Designing a helical binder for a basic, partly greasy patch on SsrA-binding protein

The target is SsrA-binding protein, a small bacterial protein that works with transfer-messenger RNA to rescue stalled ribosomes. The chosen site poses a mixed chemical problem. Lysines and arginines are scattered across it, so it carries much positive charge, yet leucine, isoleucine, valine and methionine side chains lie between them. A binder must answer the charge and also cover the greasy parts. The structures and the binding outcomes below all came from a prediction model; none was measured in a laboratory.

Target sequence: MKDKHSDLVSNRRATHDYEILETFETGIVLQGTEIKSIRDHGATLQDAYVKVIHNELWLIGCNIAHYRFGNIHNHEEKRDRKLLMHKREIKKCKGAIQEKGLALIPLALYLKQGRIKVRIAIAKGKKSFDKRADLKERDDKRQMQQALKQQQY

Starting binder sequence: SEEFEEELEQLIEDMREDFEDNFQDSGEEIAEAAGEGEEELEEAIEDFAESAGDYIIYYLQAFAILIEMEEEEEEEEEEEEEEEEQ

Co-folded model of the target and the binder:
């Protein structure tokens, strides 16, 4: 029973899209409805990333679905969320991502003795990107006229 | 339960370690900011308060989760006892 890990969500595409160089464990401050939603498997890390803002790490683009019983006091699903980690580790992450081709990405959300933790990584994008994954993504978007959405950036 | 008490003790110890690691130098940092000026002092106090507050909330949430997990375990044990009566 010592291995009471309960991955609440994993970023399954991370190892396909990135070479993982180093990992870190962080904490995260959530709203009550977010905690309940995450424990009910309502979170996804796909397309999420980590950014350094004012010497702090922020989880960007993580979607936490509305909690079913949360009413109008529910959370914003894709709000930016601050990660909690030691200053020395923040400096290491900040220095690493200044190298071209390196990024910070989330790998998993998990529960450790009541704490919701986020495992993040310094990672390098793979130049020989799997074209089947890219083709699948484009096929999904073709039916939604993805070319028009693409022009918004 | 004994398992719950062990998990609670570990959570308390981890909380203490996080506070020491992140805030043991905060008094010196605030004092240095005071020497730089009033604006720097105000920023240092606000940064400390925000960061300390984040850790406090984080651990309060962790304690609540552990308590909920223990309550769920106790309810399951009571239901098993009721089902065994025939």
């Amino acid at each position: 029973m010592k291995d009471k890990h309960s991955d609440l969500v994993s970023n399954r595409r991370a190892t396909h899209d990135y070479e993982i160089l180093e990992t870190f464990e962080t904490g995260i401050v959530l709203q009550g409805t977010e905690i309940k939603s995450i424990r009910d498997h309502g979170a996804t890390l796909q397309d999420a990333y980590v950014k350094v803002i004012h010497n702090e790490l922020w989880l960007i683009g993580c979607n936490i679905a509305h909690y079913r019983f949360g009413n109008i006091h529910n959370h914003e699903e894709k709000r930016d969320r601050k990660l909690l980690m030691h200053k020395r580790e923040i400096k290491k992450c900040k220095g690493a991502i200044q190298e071209k081709g390196l990024a910070l990405i989330p790998l998993a959300l998990y529960l450790k003795q009541g704490r919701i933790k986020v495992r993040i990584a310094i990672a390098k994008g793979k130049k020989s990107f799997d074209k089947r994954a890219d083709l699948k993504e484009r096929d999904d978007k073709r039916q939604m006229q993805q070319a028009l959405k693409q022009q918004q950036y | 339960s004994e398992e719950f008490e062990e998990e609670l003790e570990q959570l308390i110890e981890d909380m203490r370690e996080d506070f020491e690691d992140n805030f043991q130098d905060s008094g010196e940092e605030i004092a240095e900011a005071a020497g730089e000026g009033e604006e720097e002092l105000e920023e240092a106090i606000e940064d400390f308060a925000e960061s300390a507050g984040d850790y406090i909330i984080y651990y309060l949430q962790a304690f609540a989760i552990l308590i909920e997990m223990e309550e769920e375990e106790e309810e399951e044990e009571e239901e098993e006892e009721e089902e065994e009566e025939q």

The starting binder is a very acidic protein of 86 residues that meets the target with two helices. In its modelled complex, helix 1 places Gln10 against target Gln113, Leu11 and Asp14 against target Arg115, Asp21 against target His86, and Glu29 in a salt bridge with target Lys87. Helix 2 carries more of the contact. Its Tyr55, Tyr58, Tyr59, Gln61, Ala62, Ile65, Leu66 and Met69 lie along the target surface, while Glu50 and Asp54 pair with target Lys82 and Glu68 pairs with target Arg39. This design was the first parent, and each trial was compared with the parent of its moment.

Trial 1 combined two mutations, histidine in place of Asp21 and valine in place of Tyr58. Asp21 rested on target His86, and Tyr58 touched target Gly27, Leu84 and Arg115. The double variant's affinity for the target was estimated to be far lower than that of the parent, which was kept. The model gave no reliable placement for either new side chain. Valine is smaller than tyrosine and has no ring, which may be part of the reason.

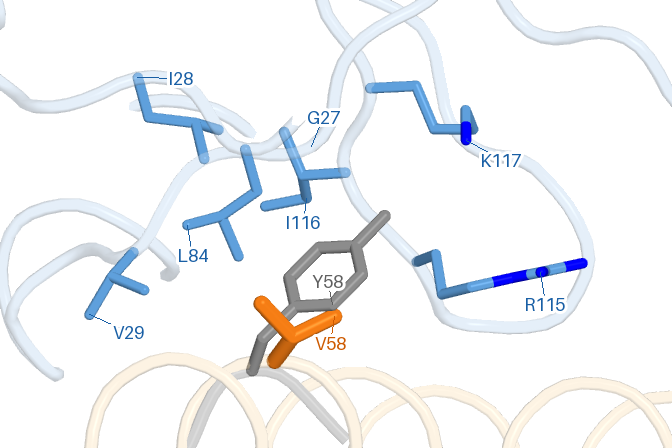
Valine in place of Tyr58, laid onto the parent's pose, with the old side chain in gray, the new one in orange and target residues including Gly27, Leu84 and Arg115 in blue. Throughout, dashed lines are the polar contacts of just the one model drawn; the text counts only contacts that most of the models share.

Trial 2 put aspartate in place of Tyr55 and methionine in place of Gln61. Tyr55 covered target Leu84; the side chain of Gln61 hydrogen-bonded to the backbone of target Leu30 and lay against target Ile35. From what the model said, this pair of mutations likely diminished binding by a wide margin, and the parent stayed. No trustworthy contacts were predicted for the new residues. Aspartate is a poor match for a leucine, and methionine cannot replace glutamine's hydrogen bond, so either change could have hurt.

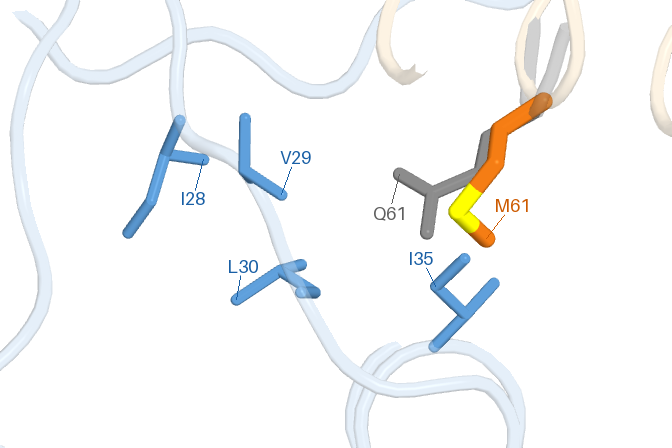
Methionine in place of Gln61, laid onto the parent's pose, near target Leu30 and Ile35.

Trial 3 brought histidine in place of Leu11 and arginine in place of Tyr59. Both old residues leaned on target Arg115. Binding strength for this variant seemed far lower than for the parent, which was retained. The model could not settle where the altered binder sat. An arginine at position 59 would bring positive charge towards a target arginine, and that repulsion is a plausible cause.

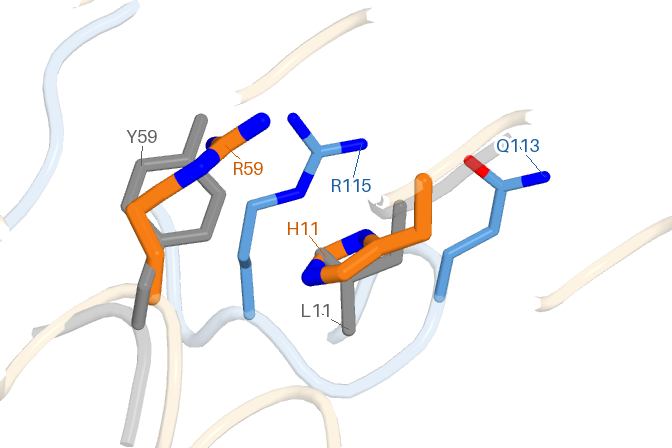
Histidine in place of Leu11 and arginine in place of Tyr59, laid onto the parent's pose, near target Gln113 and Arg115.

Trial 4 tested tryptophan in place of Tyr55 together with phenylalanine in place of Tyr58. In the parent, Tyr55 covered target Leu84, and Tyr58 reached target Gly27, Leu84 and Arg115. With this pair, the binder was expected to bind much less tightly, so the parent did not change. Again the predicted placement was too uncertain to read contacts from. Both mutations keep an aromatic ring, and nothing in the contacts explains the loss.

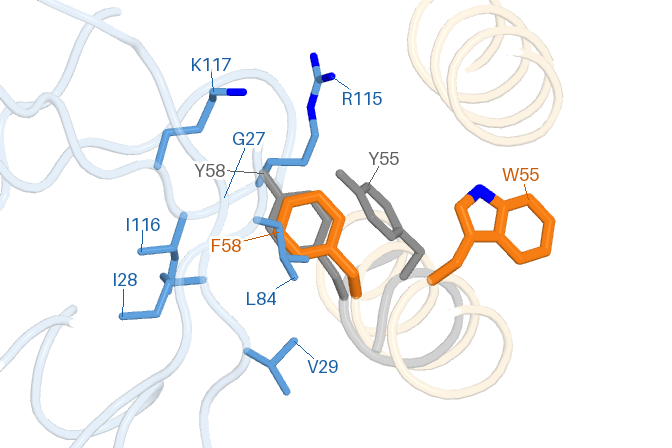
Tryptophan in place of Tyr55 and phenylalanine in place of Tyr58, laid onto the parent's pose, near target Gly27, Leu84 and Arg115.

Trial 5 joined aspartate in place of Asn22 with phenylalanine in place of Ala62. Asn22 made only slight contact with target Met85, His86 and Lys87, while Ala62 sat against target Gly114 and Arg115. In comparison to the parent, the binder carrying both mutations showed a large predicted loss of affinity, and it was not carried forward. Here the contacts could be read. Phe62 met target Ile35, Arg115 and Ile116, but the neighboring Ile65 lost target Gly114 and Ile116, and Leu66 lost target Gln113. The larger side chain probably pushed its neighbors out of place.

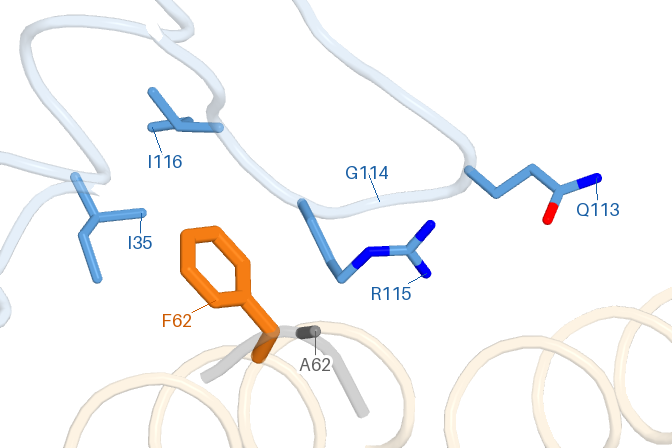
Phenylalanine in place of Ala62, near target Ile35, Gly114, Arg115 and Ile116.

Trial 6 paired tryptophan in place of Tyr55 with alanine in place of Tyr58. The old tyrosines were those that covered target Leu84, with Tyr58 also touching target Gly27 and Arg115. The variant's affinity for the target was estimated to be far lower than the parent's, and the parent stood. The binder was modelled in a different pose, with Trp55 only grazing target Gly32 and Ala58 against target Gln31. Alanine has no ring to fill the space tyrosine held, which may have helped to loosen the original arrangement.

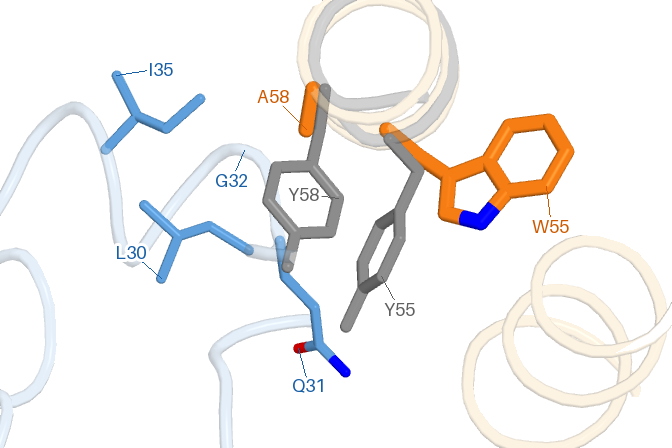
Tryptophan in place of Tyr55 and alanine in place of Tyr58, with the old binder laid onto the new pose, near target Leu30, Gln31, Gly32 and Ile35.

Trial 7 introduced serine in place of Asp54 and arginine in place of Gln61. Asp54 touched target Val29 and formed a salt bridge with target Lys82; Gln61 held the backbone of target Leu30 and lay against target Ile35. From what the model said, the two mutations together likely diminished binding severely, leaving the parent as it was. Neither new side chain had a dependable position. Arginine adds positive charge facing a surface already rich in it, a likely handicap.

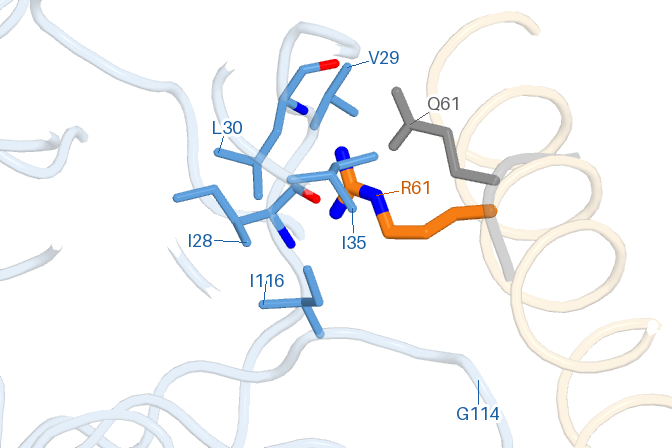
Arginine in place of Gln61, laid onto the parent's pose, near target Leu30, Ile35 and Ile116.

Trial 8 set isoleucine in place of Asp21 and proline in place of Glu29. Asp21 rested on target His86, and Glu29 formed a salt bridge with target Lys87. Binding strength for this variant seemed about level with the parent's, and the parent was kept. Ile21 still lay against His86, while Pro29 made no lasting contact with the target. The salt bridge to Lys87 was perhaps worth little in this setting.

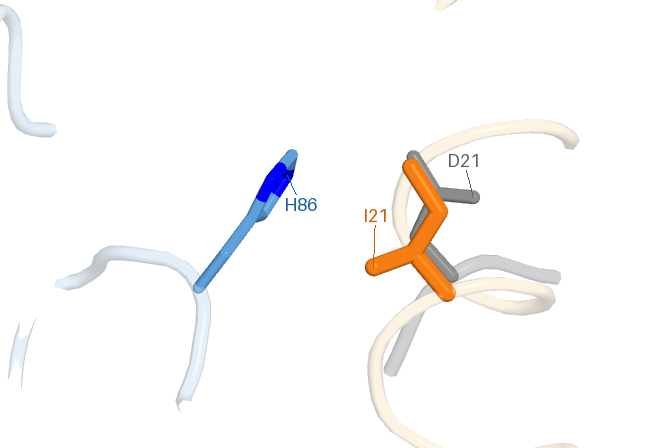
Isoleucine in place of Asp21, near target His86.

Trial 9 had glutamate in place of Asp14 and alanine in place of Leu66. Asp14 contacted target Arg115 and paired with its charge; Leu66 lay against target Gln113 and Gly114. With these mutations, the binder was expected to bind about as tightly as before, and the parent remained. Glu14 kept the salt bridge, Ala66 only brushed Gly114, and the unchanged Ala62 lost its contact with Gly114. Keeping the negative charge at position 14 may have helped to hold affinity steady.

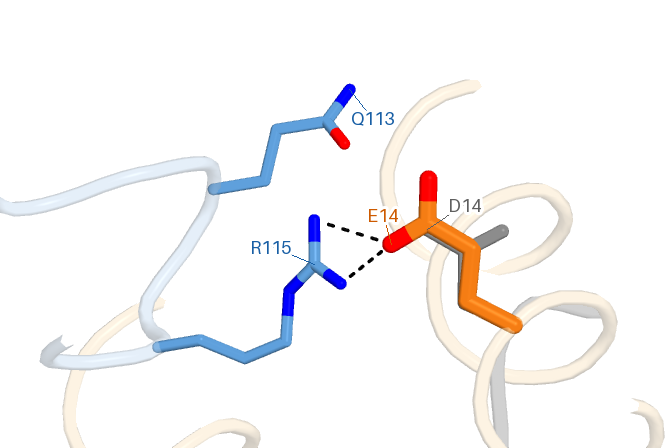
Glutamate in place of Asp14, near target Gln113 and Arg115.

Trial 10 placed valine at position 55 instead of tyrosine, and leucine in place of Met69. Tyr55 covered target Leu84, and Met69 covered target Leu111. In comparison to the parent, the binder carrying both showed a large predicted loss of affinity, so the parent held its place. The model offered no firm view of the new contacts. Leucine resembles methionine in character, whereas valine gives up an aromatic ring, so position 55 is the likelier source, though the trial does not separate them.

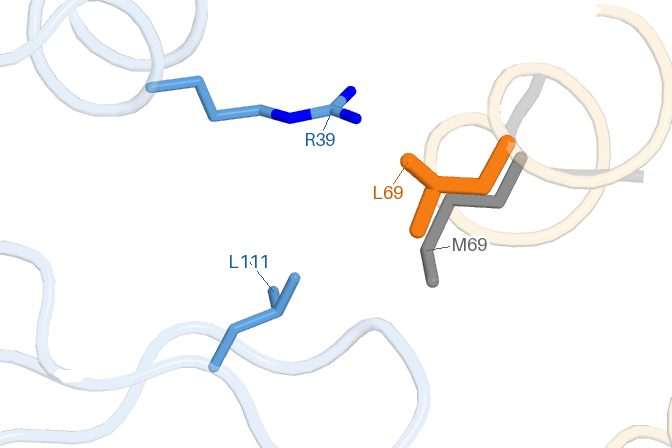
Leucine in place of Met69, laid onto the parent's pose, near target Arg39 and Leu111.

Trial 11 returned to methionine in place of Gln61, now with glutamine in place of Glu72. Gln61 made the hydrogen bond to the backbone of target Leu30, and Glu72 came only loosely near target Arg39. The variant's affinity for the target was estimated to be far lower than that of the parent, which went forward unchanged. Its predicted placement was unreliable. The missing hydrogen bond at position 61 is a reasonable suspect, as in trial 2.

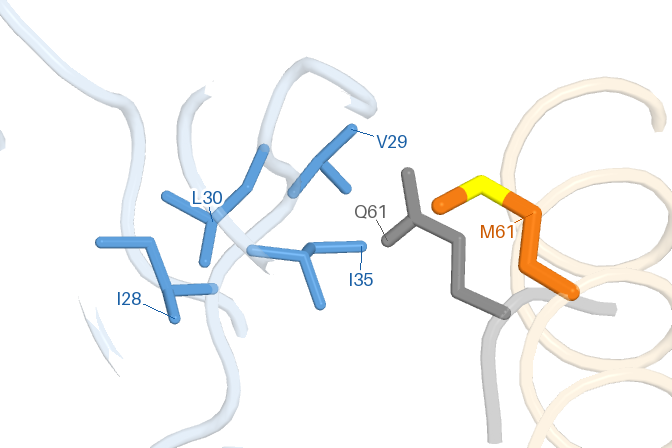
Methionine in place of Gln61, laid onto the parent's pose, near target Val29, Leu30 and Ile35.

Trial 12 joined isoleucine in place of Asp54 with tyrosine in place of Ala62. Asp54 paired with target Lys82 and touched target Val29; Ala62 sat against target Gly114 and Arg115. From what the model said, this combination likely diminished binding greatly, and the parent was retained. No contact of either new residue could be trusted. Tyrosine is far bulkier than alanine, and crowding would agree with what phenylalanine did there.

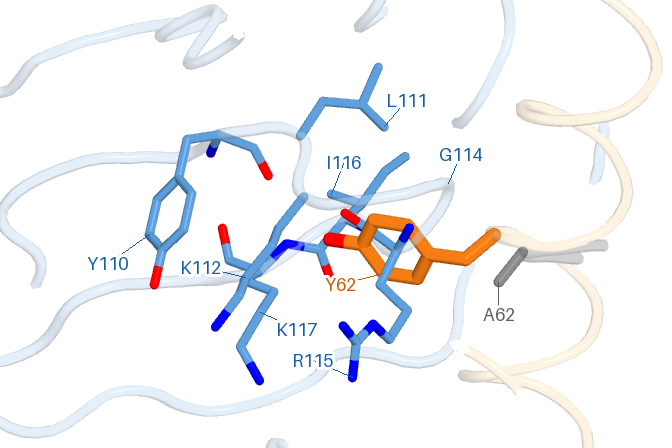
Tyrosine in place of Ala62, laid onto the parent's pose, near target Gly114, Arg115 and Ile116.

Trial 13 combined tryptophan in place of Tyr55 with glycine in place of Ala62. Tyr55 covered target Leu84, and Ala62 lay against target Gly114 and Arg115. Binding strength for this variant seemed higher than for the parent, and it became the new parent. Trp55 reached target Met85 as well as Leu84. Gly62 kept only faint contact, Glu7 gained target Gln113, and Ile65 lost target Ile116. The larger aromatic surface of tryptophan may have helped, but it had failed beside other mutations, so the credit belongs to the pair.

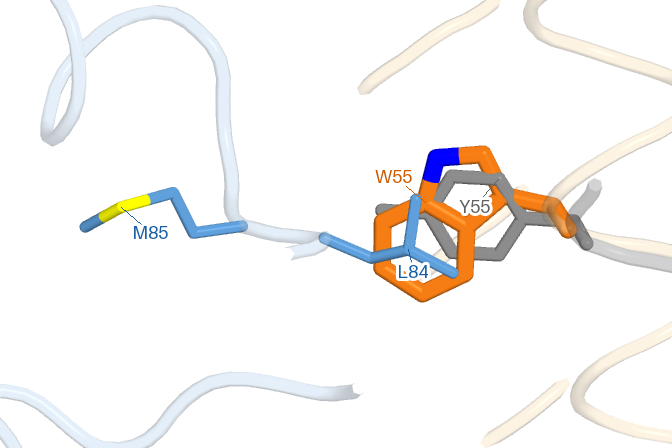
Tryptophan in place of Tyr55, near target Leu84 and Met85.

Trial 14, built on that new parent, put valine in place of Leu66 and lysine in place of Glu68. Leu66 touched target Gln113, and Glu68 formed a salt bridge with target Arg39. With both mutations, the binder was expected to bind less tightly, and the parent stayed. Val66 only skimmed Gln113 and Gly114, and Lys68 came close to target Lys36. Swapping an attraction for a repulsion between like charges probably contributed.

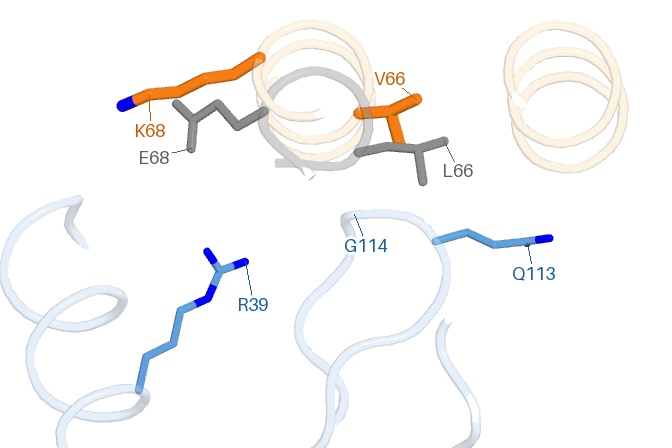
Valine in place of Leu66 and lysine in place of Glu68, near target Arg39, Gln113 and Gly114.

Trial 15 brought leucine in place of Asn22 and phenylalanine in place of Tyr58. Asn22 had only slight contact with target Met85, His86 and Lys87; Tyr58 touched target Gly27, Leu84 and Arg115. In comparison to the parent, the binder carrying both showed a predicted gain in affinity, and it took over as parent. Phe58 kept all three of tyrosine's contacts, while Leu22 made no steady one. Losing a polar hydroxyl beside Leu84 may have suited the site, though the mutations were not tested apart.

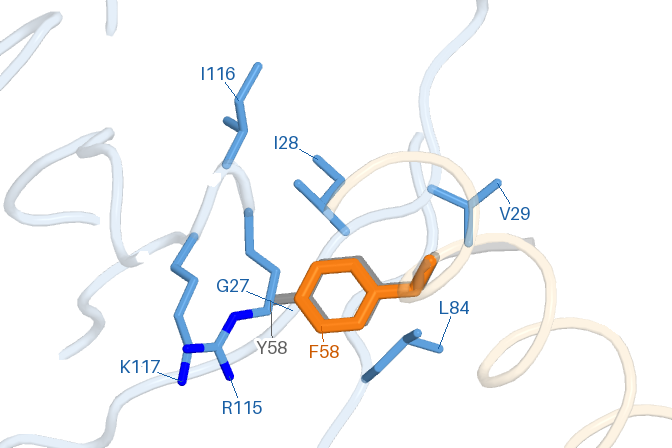
Phenylalanine in place of Tyr58, near target Gly27, Leu84 and Arg115.

Trial 16 tested leucine in place of Gln10 and methionine in place of Asp54. Gln10 lay against target Gln113, and Asp54 paired with target Lys82 while touching target Leu84. The variant's affinity for the target was estimated to be close to that of the parent, which was not replaced. Leu10 still met Gln113 and Met54 still met Lys82. Phe58 gained target Ile28 and Asp14 a salt bridge with target Lys112, but Glu68 lost its salt bridge with Arg39. These gains and losses may roughly have cancelled.

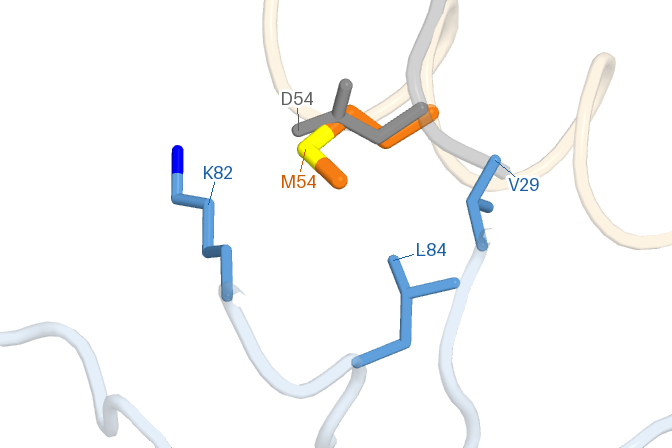
Methionine in place of Asp54, near target Val29, Lys82 and Leu84.

The best design overall was therefore the one from trial 15. It carries leucine at 22, tryptophan at 55, phenylalanine at 58 and glycine at 62, and its predicted binding is far stronger than that of the starting binder.

Final binder sequence: SEEFEEELEQLIEDMREDFEDLFQDSGEEIAEAAGEGEEELEEAIEDFAESAGDWIIFYLQGFAILIEMEEEEEEEEEEEEEEEEQ

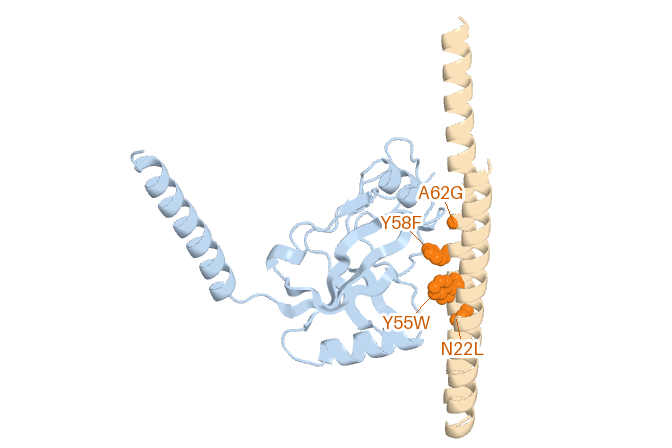
The whole final complex, with the target in pale blue, the binder in pale orange and the side chains that differ from the start as orange spheres.

What does this target want from a binder? The predictions favor a broad aromatic face on helix 2, with tryptophan at 55 over target Leu84 and Met85 and phenylalanine at 58 beside Gly27, Leu84 and Arg115. Both gave gains only in certain company, since the same two residues together failed while alanine was at 62. Position 62 favors something very small: glycine was part of a gain, and both bulky aromatics came with large losses. Glutamine at 61 looks worth keeping for its hydrogen bond to the backbone of Leu30, because every variant that replaced it fell far behind, though always with a second mutation present.

Acidic residues suit the basic rim. Asp14 faces Arg115 and Glu68 faces Arg39, and lysine at 68 came with a loss. Not every charge seems essential, since replacements at 21, 29 and 54 were tolerated in some pairings. The predictions advise against adding positive charge near the target's lysines and arginines, against trading the aromatics at 55 and 58 for small or charged side chains, and against bulk at 62.